# Tuning a helical minibinder against a streptococcal GFA family protein

Our target was a GFA family protein from Streptococcus. The site ran across several strands, with a short helical stretch on one side and loops on the other.

Target sequence: MIKGSCLCGKVTYEVTELISPIVFCHCSFCRKASSTAFSANALVDLASFQLLSGQEALVIYESSPRKIRHYCKQCHSQLYHTKADMPGQLTLKLGTIDRCDQDLGKLERKHIHDEQTVPWLYSSKINI

Starting minibinder, 87 residues: GSAVDREVREVMRAIREVIRLVEEFARRNGMTEVNKSFIRALEKLLEKLERILAIEDEEEKLTKLKRVEVQFKILLQIIEQNVKLSQ

Predicted complex (target, then binder):
Amino acid sequence: MIKGSCLCGKVTYEVTELISPIVFCHCSFCRKASSTAFSANALVDLASFQLLSGQEALVIYESSPRKIRHYCKQCHSQLYHTKADMPGQLTLKLGTIDRCDQDLGKLERKHIHDEQTVPWLYSSKINI
Amino acid sequence: GSAVDREVREVMRAIREVIRLVEEFARRNGMTEVNKSFIRALEKLLEKLERILAIEDEEEKLTKLKRVEVQFKILLQIIEQNVKLSQ
């Protein structure tokens, strides 16, 4: 069981488990949507995802023709996005997780859109 | 049945109508893997509603129905977006 929330706590959810690798997305849309160097995401089954509170606080932004992002209107946390060609699934924003019974350390990790990685993410003075 | 049972069956009827519309669209335009995924996702919600009808506690039944209604609303939004992209 995974439980999470937005920053202000108005939106809360639960979901059974992550059903994909953890994906770190370096594309500019993900960077701007999360205000981070890359976003951290995974798929969940829509049928297992339950909004426990704050349904009325969720607002949407269609960031591209295929993708709708869901945010808390109060604190602007992005909770998940949907993709037009993946109807039974949500892409969960992993930074919103408060509690997780699943061992996420065992999940495979993948970076995508590596060609768009920001140049300042790694120090140029030291090769590690 | 109860008033909650009637609401559950109304949602089930709405889901079945959306399945019929997806199937009709696919008949005219070709059945894609995405269209099959829509139908599978809608069928999962029907299965949940069938189990919800078996719940004895009316408050629990209503709570779970409302959660499925949210899932259905999200799925409809995805389907509508997909249809717009196909036009």

Keep three target landmarks in mind: helical Leu46 and Ala47, the loop from Ala84 to Gly88, and the loop bearing Pro65 and Arg66. The binder's third helix reached all three, while its second helix met the first two. Nothing here was measured in the laboratory; structures and binding effects alike were computed.

## 1. I78F

The predicted effect of I78F on binding was strongly unfavorable. Binder Ile78, in helix 3, had nestled against target Thr82, Ala84 and Pro87. With phenylalanine, the binder could not be placed reliably, suggesting too little room for a rigid ring.

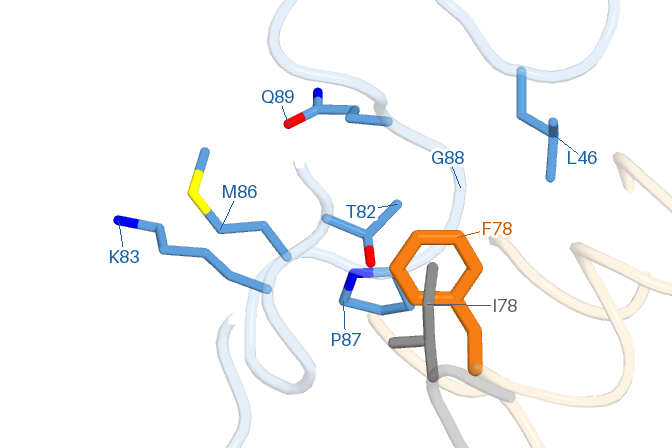
I78F with target Thr82 and Pro87, showing the old side chain in gray, the new in orange and target residues in blue. Here and below, any dashes link polar atoms that lie close in one sampled model; only those that persist from model to model count as bonds in the text.

## 2. I74V

When I74V was introduced into the incumbent, still the starting design, predicted binding weakened. Binder Ile74, a turn earlier in helix 3, had rested on target Leu46. The mutant gave no dependable pose; perhaps valine, one carbon smaller, covered this hydrophobic surface less well.

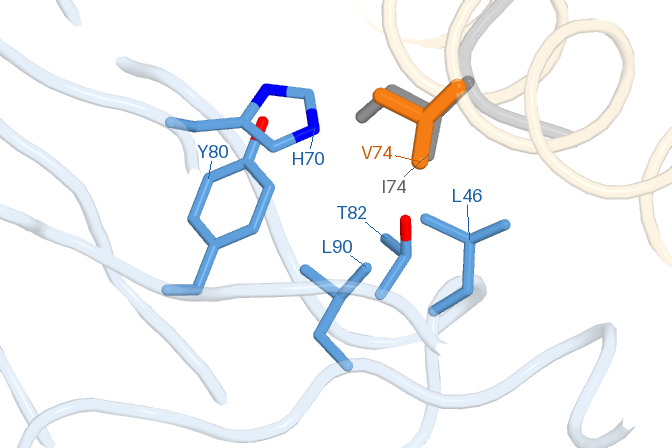
I74V with target Leu46, His70 and Tyr80.

## 3. L75F

With L75F, modelled target engagement fell far below the incumbent's. Binder Leu75, in helix 3, had bridged target Leu46 and Pro87. No convincing complex emerged for phenylalanine, which kept the hydrophobic character but probably had an unsuitable shape.

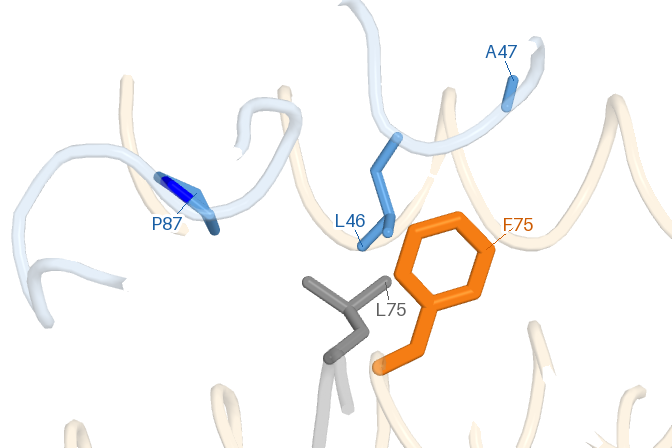
L75F with target Leu46, Ala47 and Pro87.

## 4. I78M

With I78M engineered in, the target was predicted to find an essentially unchanged partner. Methionine kept contact with target Thr82 and Pro87 but not Ala84, and other contacts came and went elsewhere. Its flexible chain presumably adapted where phenylalanine could not. The incumbent stayed.

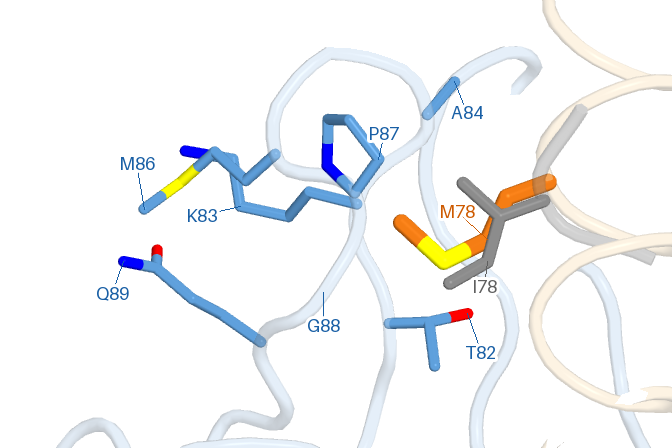
I78M with target Thr82, Ala84 and Pro87.

## 5. I78V

Next came I78V, and the predicted call was enhanced binding. Valine reached the same target residues as isoleucine: Thr82, Ala84 and Pro87. Meanwhile, binder Gln81 gained a hydrogen bond to target Glu62 and contact with Pro65, although binder Gln77 and Asn82 lost some packing. The smaller branched side chain may have let the helix settle more comfortably. I78V was carried forward.

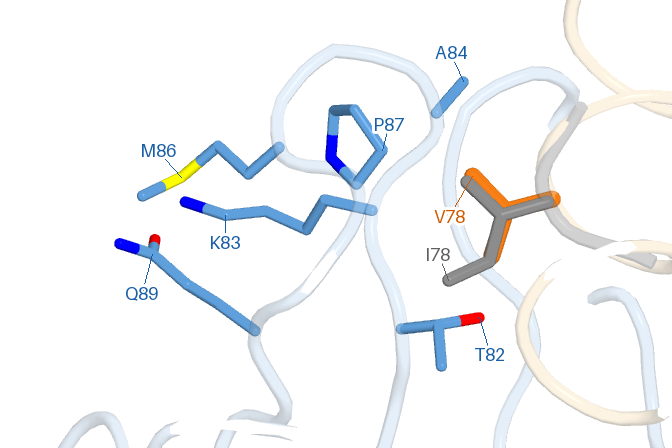
I78V with target Thr82, Ala84 and Pro87.

## 6. Q77V

Q77V appeared highly detrimental to predicted binding. In the incumbent, Gln77 of helix 3 only grazed target Ile60, Ile68 and His70, yet the mutant had no trustworthy placement. Such light contacts did not explain the loss, though the glutamine had hydrogen-bonded to His70 in the starting design.

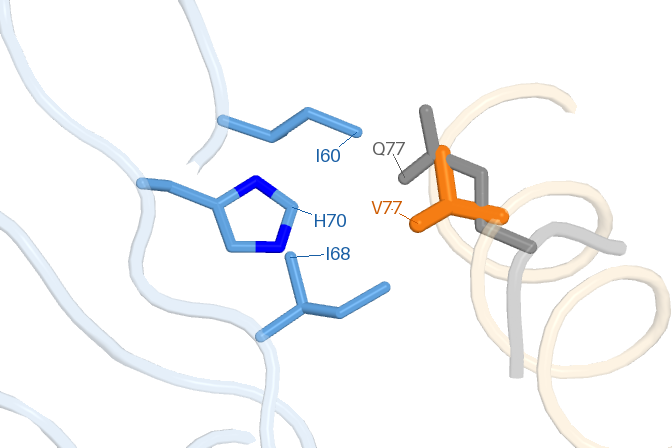
Q77V with target Ile60, Ile68 and His70.

## 7. Q71W

For Q71W, the computed effect on binding was severely unfavorable. Binder Gln71, in helix 3, had hydrogen-bonded to the backbone of target Leu46, Ala47 and Phe49 while leaning on the first two. Tryptophan left the pose uncertain, plausibly because a bulky indole cannot reproduce an amide's paired donor and acceptor.

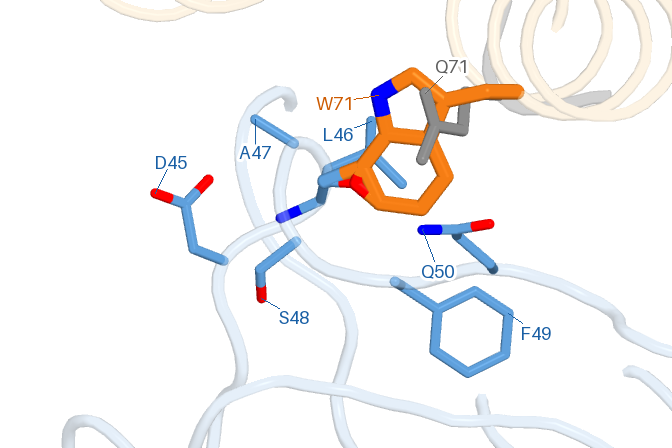
Q71W with target Leu46, Ala47 and Phe49.

## 8. I74V

When I74V was introduced again, now alongside Val78, binding was predicted to weaken. This time we could see a difference: binder Ile74 touched target Leu46 and Tyr80, whereas valine reached only Leu46. In both backgrounds, then, the extra carbon seemed useful.

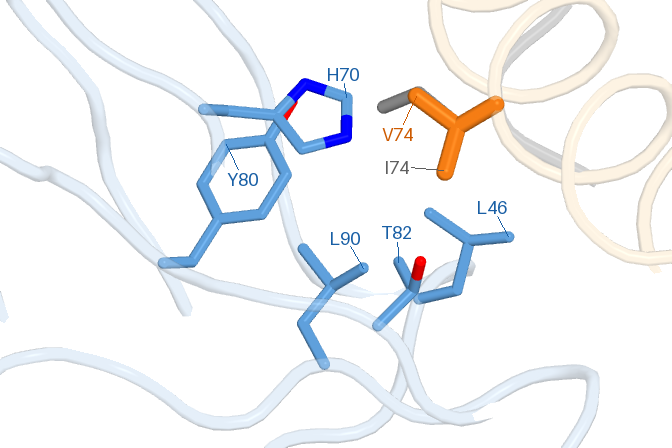
I74V with target Leu46, Tyr80 and Leu90.

## 9. V34N

V34N sharply reduced modelled engagement relative to the incumbent. Binder Val34, in helix 2, had lain against target Asp85 and Pro87, and the mutant could not be positioned with confidence. A polar amide was probably a poor replacement for methyl groups beside the proline ring.

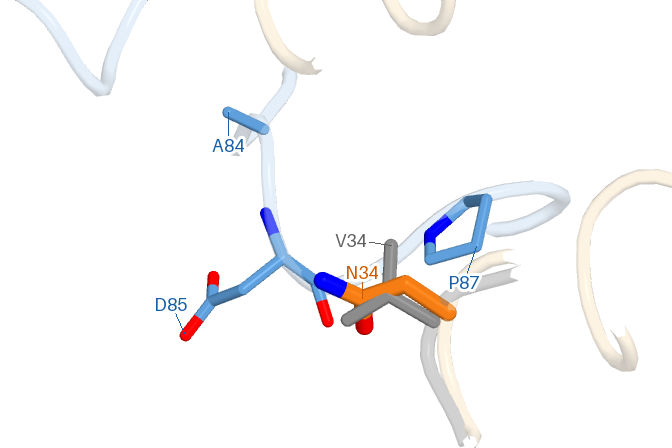
V34N with target Ala84, Asp85 and Pro87.

## 10. Q71N

Given Q71N, the target was expected to find a much tighter partner. Asparagine kept the hydrogen bonds to the backbone of target Leu46 and Phe49, and the packing against Leu46, but gave up Ala47. Notice that the mutant fared better with fewer contacts. The shorter amide may have fitted with less strain, though the contacts alone could not establish that. Q71N joined I78V in the incumbent.

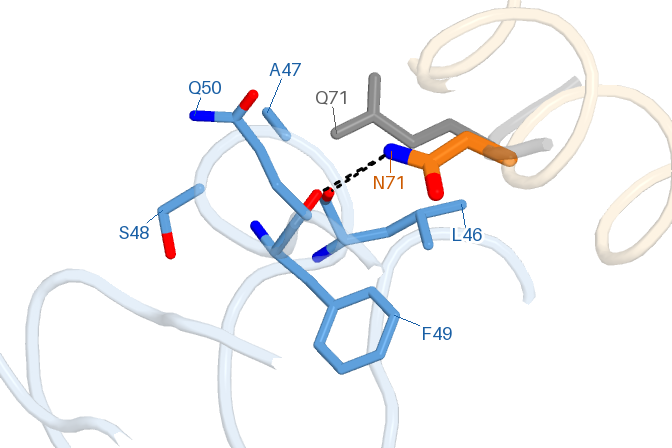
Q71N with target Leu46, Ala47 and Phe49.

## 11. Q81D

For Q81D, the predicted call was greatly reduced binding. Binder Gln81, late in helix 3, had hydrogen-bonded to target Glu62 and the backbone of Ser64 and Pro65, and also touched Arg66 and Ile68. Aspartate yielded no reliable complex. Its shorter reach and its negative charge near Glu62 were both plausible causes.

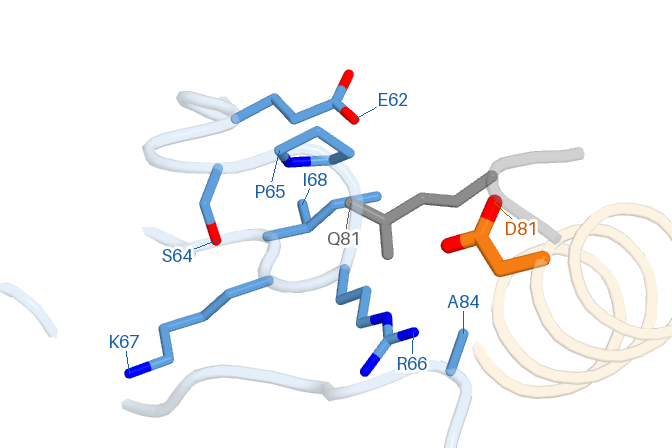
Q81D with target Glu62, Ser64, Pro65 and Arg66.

## 12. K44M

K44M appeared detrimental to computed binding. Binder Lys44, in helix 2, only brushed target Ala47, and methionine actually made fuller contact there. Packing therefore did not explain the result. Losing the positive charge might, since the lysine had formed a salt bridge with target Asp45 in the starting design.

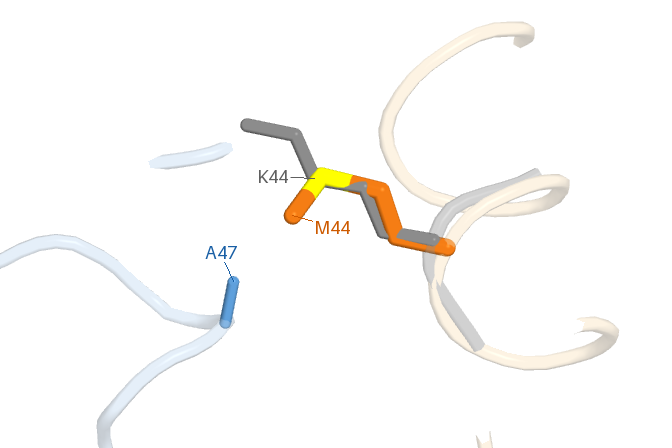
K44M with target Ala47.

## 13. L85Y

The modelled effect of L85Y on binding was unfavorable. Binder Leu85, near the end of helix 3, had covered target Pro65 and Arg66. Tyrosine kept Pro65 and added a hydrogen bond to Glu62, but lost Arg66. A hydrogen bond competing with water may not have repaid that lost packing.

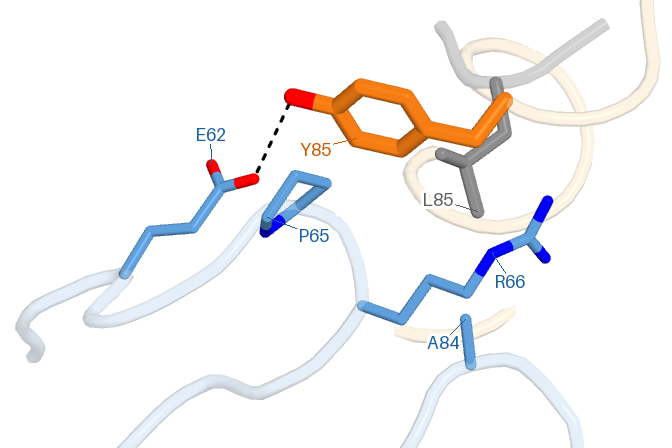
L85Y with target Glu62, Pro65 and Arg66.

## 14. L75K

When L75K entered the incumbent, predicted binding weakened drastically. Lysine retained target Leu46, lost Pro87 and hydrogen-bonded to the backbone of Phe49. The binder also shifted: its Phe38 and Ala41 gained contacts on the target's helical stretch, while its Val34, Ser37 and Lys48 lost contacts. Putting a charge in a hydrophobic position likely drove that rearrangement.

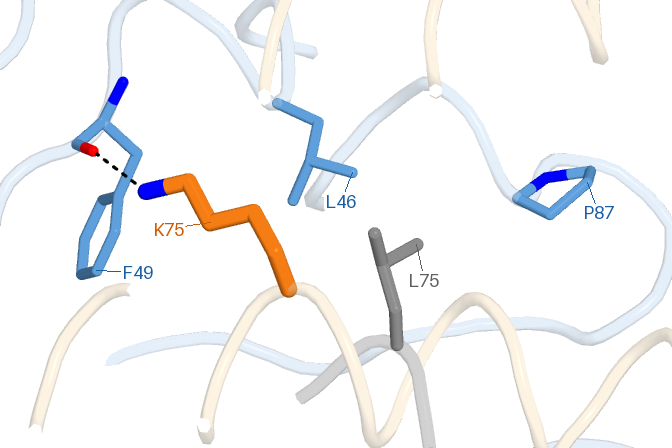
L75K with target Leu46, Phe49 and Pro87.

## 15. N71F

With N71F, computed engagement dropped far below the incumbent's, and no credible pose emerged. Phenylalanine's side chain could not make the hydrogen bonds that binder Asn71 offered the backbone of target Leu46 and Phe49. Like tryptophan, it probably brought bulk where a compact polar group fitted best.

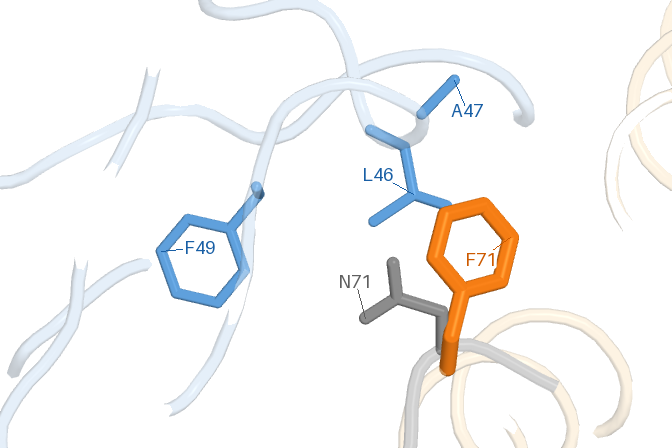
N71F with target Leu46, Ala47 and Phe49.

## 16. F38S

With F38S built in, the target was predicted to find a tighter partner. Binder Phe38, in helix 2, had touched target Pro87, and so did serine; elsewhere, binder Gln81 lost its hydrogen bond to the backbone of target Ser64. These contacts offered no clear explanation, though removing the ring may have eased crowding. F38S was carried forward.

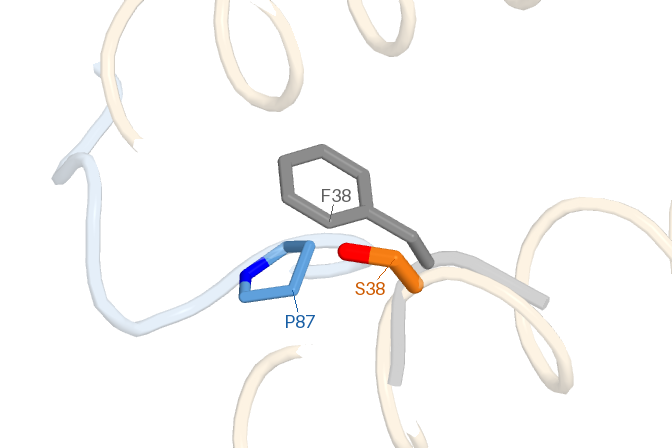
F38S with target Pro87.

## 17. S37V

Then came S37V, and the prediction was no real change in binding. At this helix 2 position, serine and valine both lay against target Pro87, suggesting that the hydroxyl was dispensable. Binder Lys44 lost its packing against target Ala47 without evident cost. The incumbent kept Ser37.

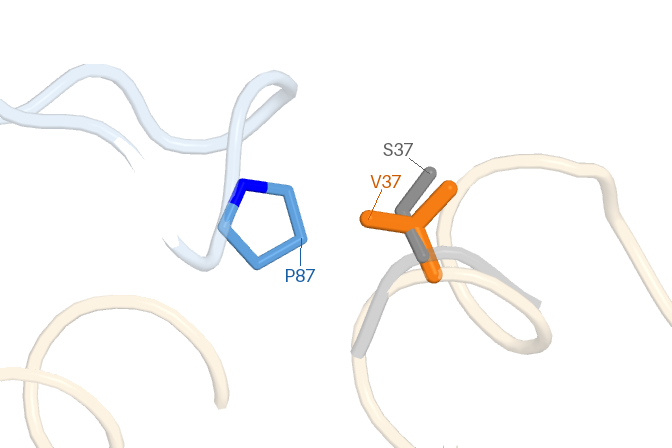
S37V with target Pro87.

## 18. Q81L

Q81L appeared inconsequential for predicted binding. Leucine lost glutamine's contacts with target Pro65, including the backbone hydrogen bond, but still met Arg66, Ile68 and Ala84. Set beside the aspartate mutant, this suggested that uncharged packing mattered more here than hydrogen bonding. The incumbent kept Gln81.

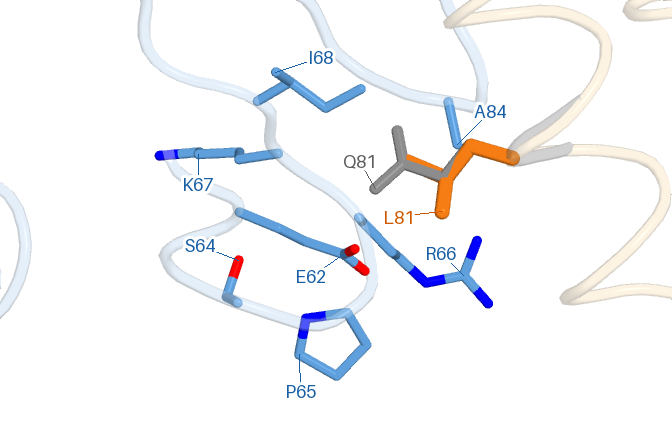
Q81L with target Pro65, Arg66, Ile68 and Ala84.

## What this target asked of a binder

The best design overall carried F38S, Q71N and I78V, and was predicted to bind far better than the start.

Final sequence: GSAVDREVREVMRAIREVIRLVEEFARRNGMTEVNKSSIRALEKLLEKLERILAIEDEEEKLTKLKRVEVNFKILLQVIEQNVKLSQ

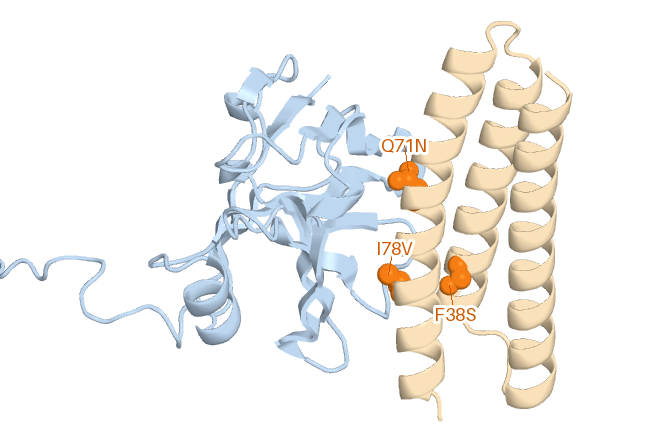
The whole final complex, with the target in pale blue, the binder in pale orange and the side chains changed by F38S, Q71N and I78V as orange spheres.

So what should we take away? Binder helix 3 carried most of the interface, and the predictions favored closely matched sizes along it. They preferred a short amide at 71, facing the backbone of target Leu46 and Phe49. They favored aliphatic side chains nearby: isoleucine over valine at 74, against target Leu46 and Tyr80, leucine at 75, and valine at 78, against target Thr82, Ala84 and Pro87. Glutamine was best retained at 77, glutamine or leucine served at 81, and leucine outdid tyrosine at 85.

On binder helix 2, the predictions favored valine at 34 and serine at 38 beside target Pro87, accepted serine or valine at 37, and preferred lysine at 44 near target Asp45. They disfavored aromatic rings at binder positions 71, 75 and 78, lysine at 75, aspartate at 81 and asparagine at 34. Every retained mutation made a side chain smaller, but as position 74 suggested, the predictions rewarded trimming only where the important contacts stayed within reach.